User: The target is the cell division protein BolA, from Gammaproteobacteria: MSPEDLQTLLEEKLAHCQVSVDGDGYKYEITVVTDEFEGLNPVKRQQYVYAALNEKITDGSVHAVTIKTYTQAQWAQQQS

My starting binder is a nanobody, numbered sequentially along its chain: QVQLVESGGGLVQAGGSLRLSCAASGFEVIILLGGWYRQAPGKQRELVAAIDLDGGTKYADFVKGRFTISRGNAKNTVYLQMNSLSVEDTAVYYCATLAYLPGLGWSFLYWGQGTQVTVSS

In silico complex, binder last:
């Protein structure tokens, strides 16, 4: 599936999140920015995103993925 | 780079047992979610079992209490104990991990090369 299609899917499943997907249709880099991550440890942030991907990993649409998670404050630091 | 090393597969008679191991190496790695998948010829890859960092587990319905997923004492190893094996369990078993790399600050989904499990009647 295209990175654009995966981004649309994730935006639908991950309410209140900024989602960006880069990739080549086989490998994907996913960035999720949301304050819903406040108070969540890294495992829970990753699980939040991974739950939305599980079906696509299982059916073979997504084979390799990098998942980056940020709060809005952390994302702002990344941009400076 | 992270490498997943799978072991423990092989040929076993029906009713027998095997223990699969998956170890992540190469960098400082924390396995956030470890899992075993399998794929038989002509079938889609399917989840067998998963375990999170807190020890929470999930099993596919076909496991029916025969398999146990566990973590090693180190945060980089996952095991699958398979008991009461039947011919229907014949497949290539893959370790898959969502691995957090503290030095990079993000995680990756990694897959092992697969290990063959063959159950003869």
């Amino acid at each position: 599936m295209s990175p654009e299609d995966l981004q649309t899917l994730l935006e639908e499943k991950l309410a209140h999140c900024q989602v960006s997907v880069d990739g080549d249709g086989y490998k994907y880099e996913i960035t999720v920015v949301t304050d819903e991550f406040e108070g969540l440890n890294p495992v829970k942030r990753q699980q939040y995103v991974y739950a939305a991907l599980n079906e696509k990993i299982t059916d073979g649409s997504v084979h390799a993925v990098t998942i980056k998670t940020y709060t809005q404050a952390q994302w702002a630091q990344q941009q400076s | 780079q992270v490498q997943l090393v799978e072991s423990g597969g092989g040929l076993v008679q029906a009713g027998g047992s095997l223990r699969l191991s998956c170890a992540a190496s190469g960098f400082e790695v924390i396995i956030l979610l470890g899992g075993w998948y399998r794929q038989a010829p002509g079938k889609q890859r399917e989840l067998v079992a998963a375990i999170d960092l807190d020890g929470g587990t999930k099993y596919a319905d076909f496991v029916k209490g025969r398999f146990t997923i566990s973590r090693g004492n180190a945060k980089n190893t996952v095991y699958l104990q398979m008991n009461s094996l039947s011919v229907e369990d014949t497949a290539v078993y893959y370790c898959a991990t969502l691995a957090y790399l503290p030095g990079l600050g993000w995680s990756f989904l990694y897959w092992g090369q697969g290990t063959q499990v063959t159950v003869s009647s």

Where does it sit?

Advisor: The site on BolA combines a helical surface, including Pro42, Val43, Gln46, Gln47, Tyr50 and Ile57, with a loop around His63 and a strand from Ala64 to Lys68. The binder's CDR1 meets the helical part, while CDR3 pairs with the strand. All structures and binding effects here are computed rather than measured.

User: With that binder as the template, would Leu32→Phe/Leu98→Ile strengthen its grip?

Advisor: No, the predicted grip weakens. Binder Leu32 originally rests against target Val43 and Gln46, while Leu98 grazes target Gln46 and Ile67. The variant cannot be placed reliably on BolA, and neither change can be blamed alone.

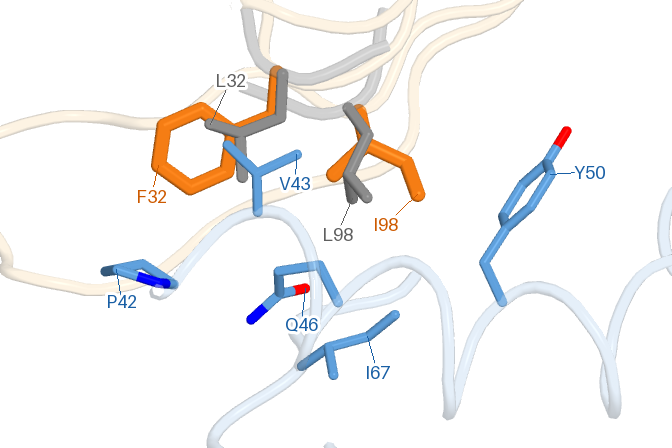
Leu32→Phe/Leu98→Ile near target Val43, Gln46 and Ile67, with old side chains gray, new ones orange and target residues blue. These views use one predicted model apiece and draw its polar contacts as dashes; only those that persist from model to model count as bonds in the text.

User: What happens to binding with Ser107→Met?

Advisor: Predicted binding decreases. The serine hydrogen-bonds to target Gln46, and its backbone pairs with target Ile67. Methionine is longer and lacks the hydroxyl, which may explain why no dependable binding arrangement emerges.

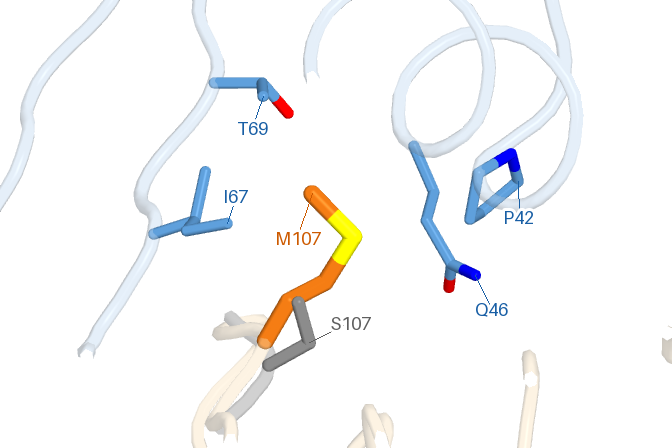
Ser107→Met beside target Gln46 and Ile67.

User: Does Leu32→Val show enhanced affinity over the template?

Advisor: No, predicted affinity is comparable. Valine keeps target Val43 and trades Gln46 for Gln47, while binder Ile30 also settles against target Val43. A smaller aliphatic residue seems tolerated, but the template keeps leucine.

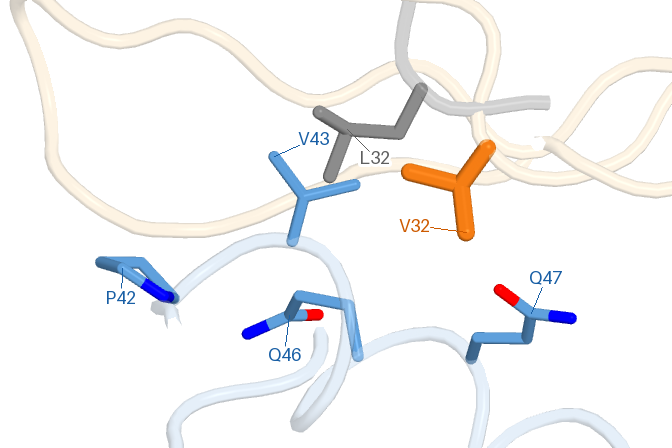
Leu32→Val beside target Val43, Gln46 and Gln47.

User: Is Ser107→Val expected to keep, gain or lose binding?

Advisor: It is expected to lose binding, and its placement is uncertain. Valine is shorter than methionine but equally unable to hydrogen-bond to target Gln46 through its side chain, suggesting that length is not the only issue.

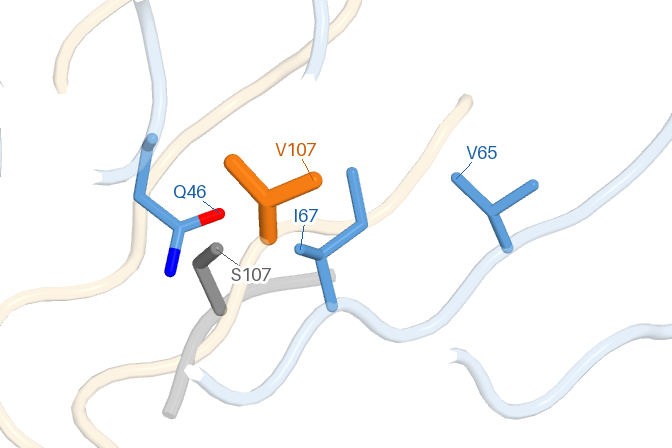
Ser107→Val with target Gln46, Val65 and Ile67.

User: Would Lys58→Arg/Ser107→Asn/Leu109→Thr tighten the grip?

Advisor: No, the modelled grip loosens. In the template, Lys58 skims target Asn54, Ser107 bonds to target Gln46, and Leu109 nestles against target Ile57 and Val65. Threonine may cover that hydrophobic patch poorly, but with three changes and no trustworthy structure, the cause stays open.

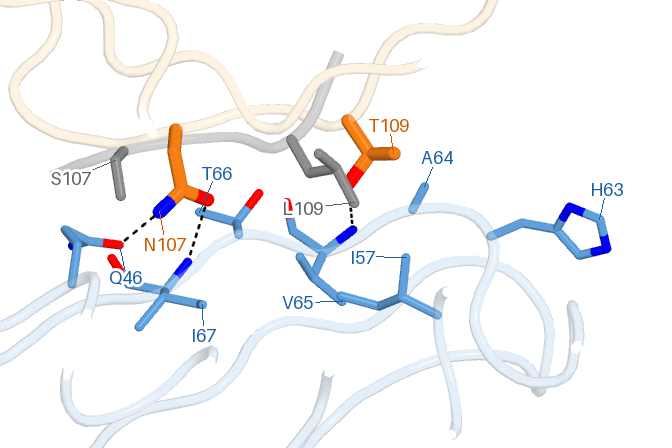
Ser107→Asn/Leu109→Thr with target Gln46, Ile57, Val65 and Ile67.

User: If I introduce Leu32→Tyr, what happens?

Advisor: Computed binding falls, with no convincing fit to inspect. Since valine is tolerated here, the space beside target Val43 and Gln46 may suit a modest aliphatic group better than a large ring.

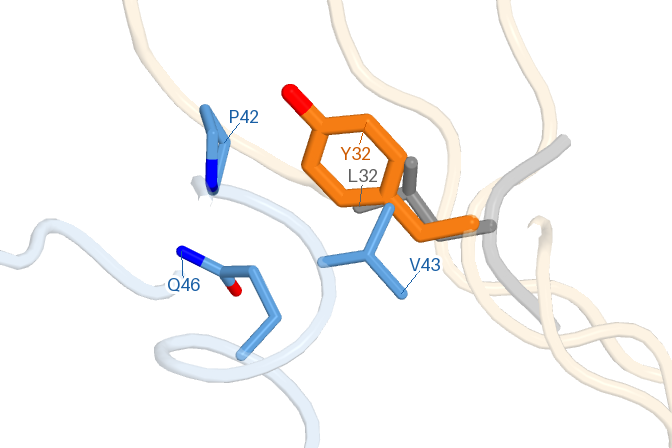
Leu32→Tyr near target Pro42, Val43 and Gln46.

User: Does Leu32→Phe/Tyr100→Arg/Ser107→Asn enhance affinity?

Advisor: No, predicted affinity is diminished. The variant puts a ring beside target Val43, a charge where tyrosine lies against target Pro42, and a longer polar group by target Gln46. Any of these might hurt, and the new contacts cannot be assigned.

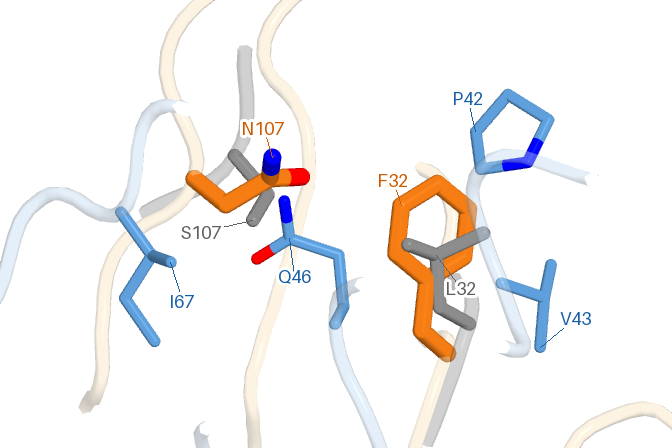
Leu32→Phe/Ser107→Asn near target Val43, Gln46 and Ile67.

User: Should Phe108→Glu keep, gain or lose binding?

Advisor: It is predicted to gain binding, and Glu108 joins the template. Both side chains lie against target Thr66, so the contacts do not explain the gain. Possibly this face of the paired strands suits a polar residue.

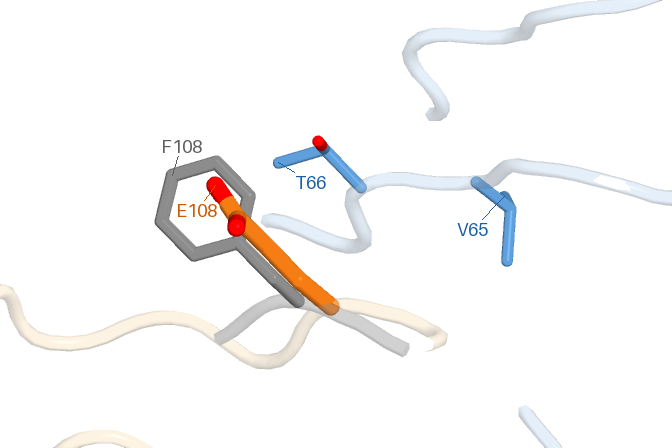
Phe108→Glu beside target Val65 and Thr66.

User: Would Asp54→Phe/Gly105→Pro strengthen this new template's hold?

Advisor: No, the predicted hold is far weaker, with no reliable placement. Binder Asp54 only brushes target Gln47, as Gly105 does target Gln46. Proline could distort CDR3 by restricting its backbone, or phenylalanine could be too bulky.

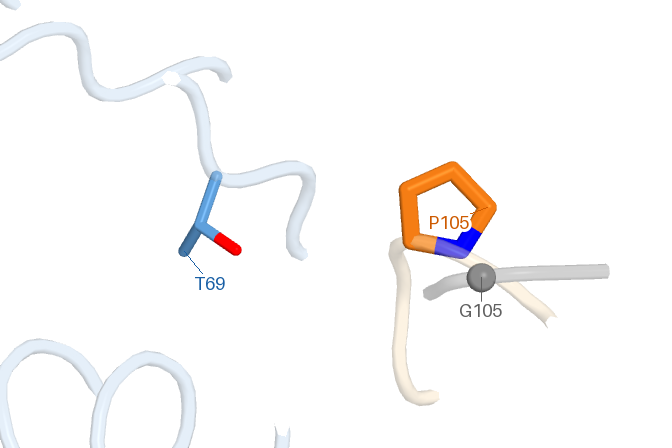
Gly105→Pro with target Thr69.

User: What does Asp54→Ser do to binding?

Advisor: Predicted binding stays put, and so does the template. The faint contact with target Gln47 disappears, suggesting that neither it nor the aspartate's charge contributes much.

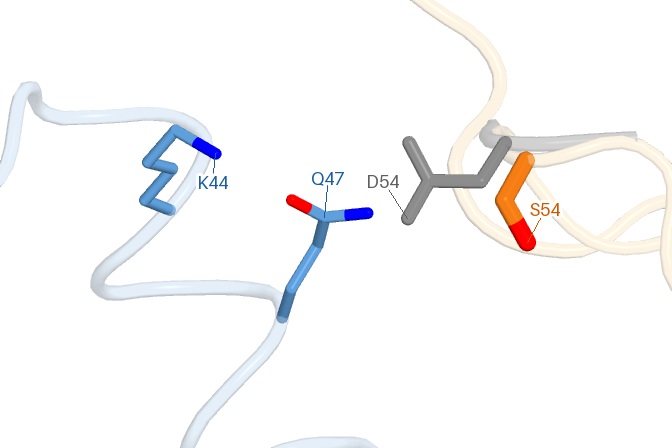
Asp54→Ser near target Lys44 and Gln47.

User: Does Ile30→Val/Trp106→Glu raise affinity above the template's?

Advisor: No, computed affinity is similar, so neither is adopted. Valine loses isoleucine's marginal contact with target Val43, while glutamate lies along target Thr66 and Lys68, as tryptophan does.

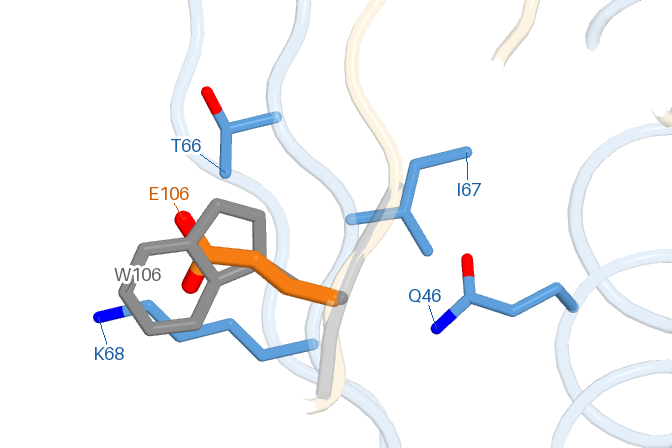
Trp106→Glu alongside target Thr66 and Lys68.

User: Is Leu32→Ala/Leu53→Gln/Ser107→His likely to keep, gain or lose binding?

Advisor: A large loss is predicted. In the current template, Leu32 touches target Gln46 and Tyr50, with a backbone hydrogen bond to the latter, and Leu53 leans on target Gln47. Reduced hydrophobic packing and a bulky histidine beside target Gln46 could both contribute, though the variant's geometry is too uncertain to tell.

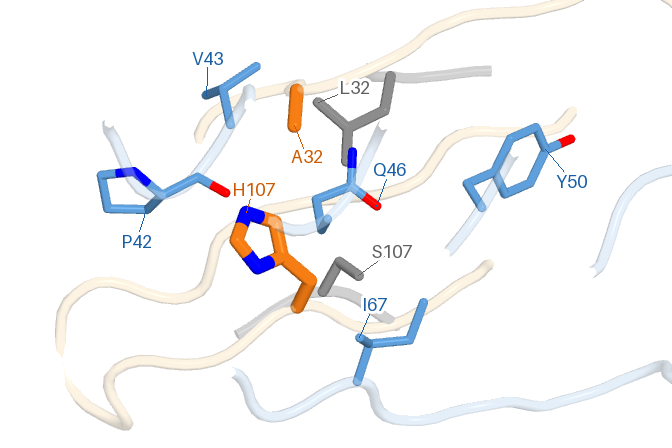
Leu32→Ala/Ser107→His among target Gln46, Tyr50 and Ile67.

User: Would Ile30→Val alone strengthen the grip?

Advisor: No, modelled binding stays roughly level, and the template keeps isoleucine. Either residue only grazes target Val43, so one methyl group appears to matter little.

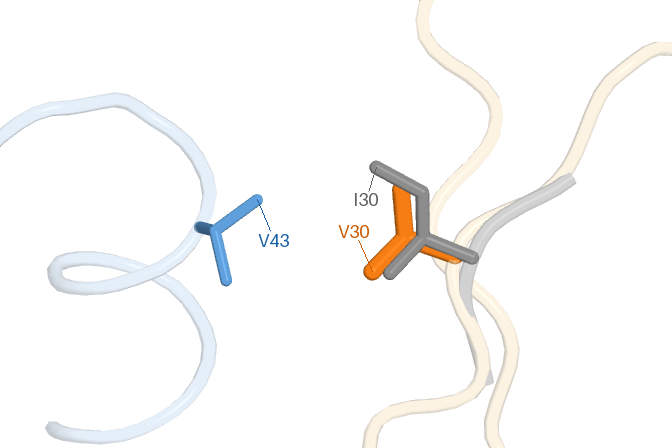
Ile30→Val next to target Val43.

User: What happens with Trp106→Glu alone?

Advisor: Predicted binding holds steady, leaving the template unchanged. Contacts with target Thr66 and Lys68 persist, although binder Glu108 slips off target Thr66. The large ring seems dispensable, and a negative charge beside the lysine brings no evident net benefit.

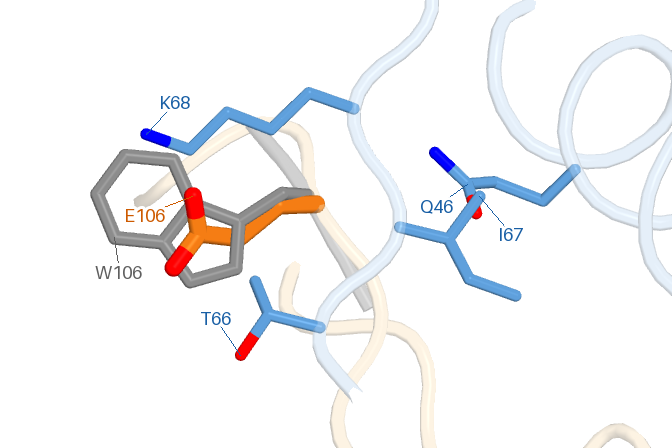
Trp106→Glu with target Thr66, Ile67 and Lys68.

User: Does Gly105→Tyr improve affinity?

Advisor: No, predicted affinity drops. Glycine scarcely reaches target Gln46, whereas tyrosine rests on target Pro42, so the added contact does not account for the loss. The loop may need glycine's backbone freedom, which would also fit the earlier proline-containing variant.

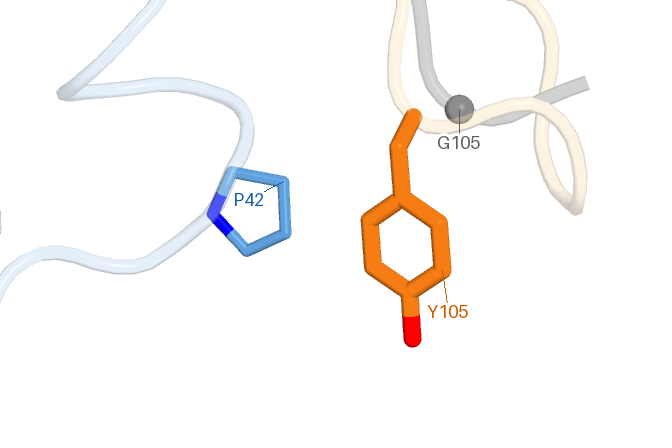
Gly105→Tyr beside target Pro42.

User: With Glu108 present, should Ser107→Val keep, gain or lose binding?

Advisor: It is again expected to lose binding. This time the contacts are interpretable: valine retains backbone pairing with target Ile67 and presses against target Gln46 and Ile67, but the hydrogen bond to Gln46 is gone. Extra packing apparently cannot replace it.

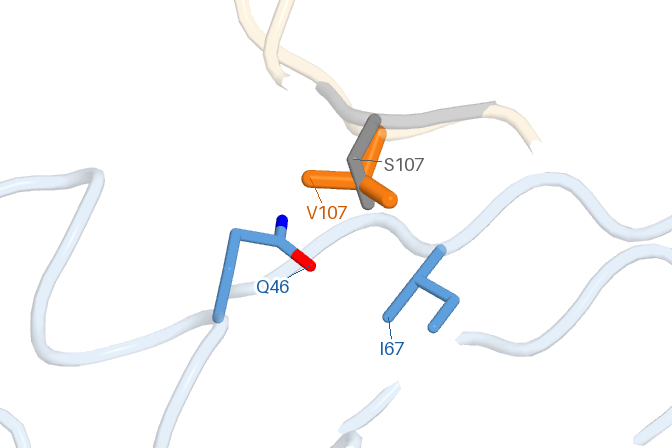
Ser107→Val next to target Gln46 and Ile67.

User: Would Leu33→Met/Trp106→Leu strengthen the grip?

Advisor: Yes, the predicted grip is far stronger, and both enter the template. Before the change, Leu33 only skims target Asn54; methionine instead lies against target Tyr50, while binder Leu32 gives up its packing and hydrogen bond there. Leu106 keeps the contacts with target Thr66 and Lys68. Flexible, sulfur-containing methionine often suits aromatic rings, but neither change is tested alone, so the credit cannot be divided.

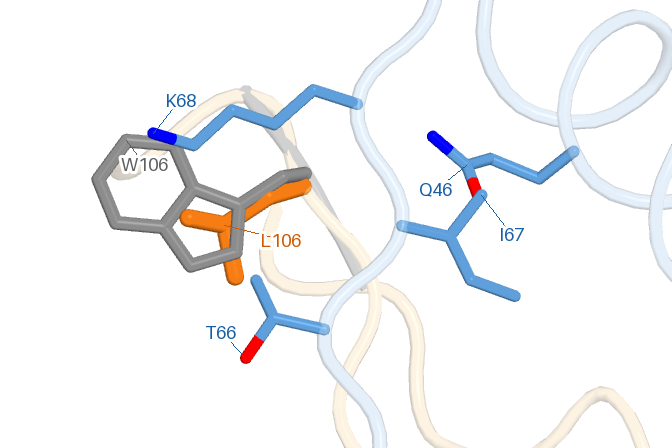
Trp106→Leu alongside target Thr66 and Lys68.

User: What happens if I add Val29→Ile/Ile30→Val/Gly103→Arg?

Advisor: Predicted binding increases, and all three are kept. Val30 now sits against target Val43, which isoleucine hardly reaches. Binder positions 29 and 103 have no lasting target contact before or after. Since Ile30→Val alone is neutral on the earlier template, its surroundings may matter, perhaps through loop shape.

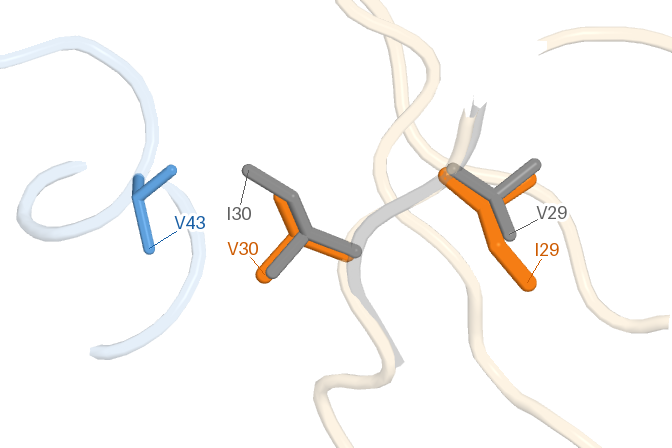
Val29→Ile/Ile30→Val near target Val43.

User: Which design is best overall?

Advisor: That latest variant, with a confidently modelled interface and far better predicted binding than the start. It carries Val29→Ile/Ile30→Val/Leu33→Met/Gly103→Arg/Trp106→Leu/Phe108→Glu.

Its sequence is: QVQLVESGGGLVQAGGSLRLSCAASGFEIVILMGGWYRQAPGKQRELVAAIDLDGGTKYADFVKGRFTISRGNAKNTVYLQMNSLSVEDTAVYYCATLAYLPRLGLSELYWGQGTQVTVSS

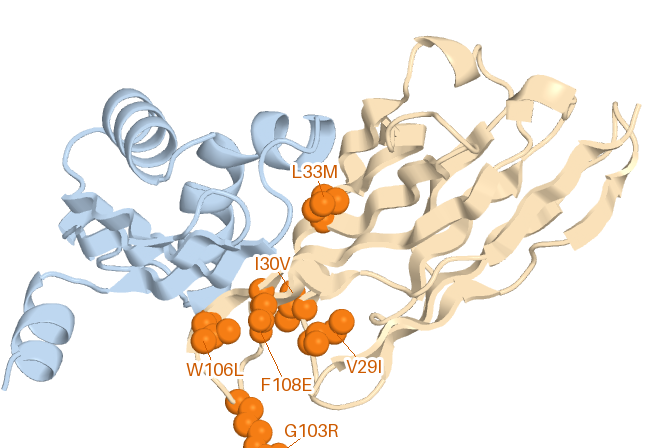
The final complex, with the target pale blue, the binder pale orange and side chains that differ from the start as orange spheres.

User: What does this target want from a binder?

Advisor: The predictions favor a CDR3 that pairs backbone to backbone with BolA's strand, joining binder Ser107 to target Ile67 and binder Leu109 to target Val65. Serine supplies a small hydrogen-bonding group for target Gln46, and leucine covers target Ile57 and Val65. Binder position 108 does better with glutamate than phenylalanine, while 106 accepts varied side chains, with leucine in the best design.

On the helical surface, they favor moderate hydrophobic residues: Val30 on target Val43, Leu32 on target Gln46, and Met33 and Leu98 on target Tyr50, with Tyr100's ring over target Pro42. Binder Tyr37, Lys58 and Trp111 add hydrogen bonds to target Ile57, Thr58 and His63 respectively, though their individual worth is untested.

They disfavor replacing binder Ser107 or Gly105 and putting an aromatic ring at binder position 32.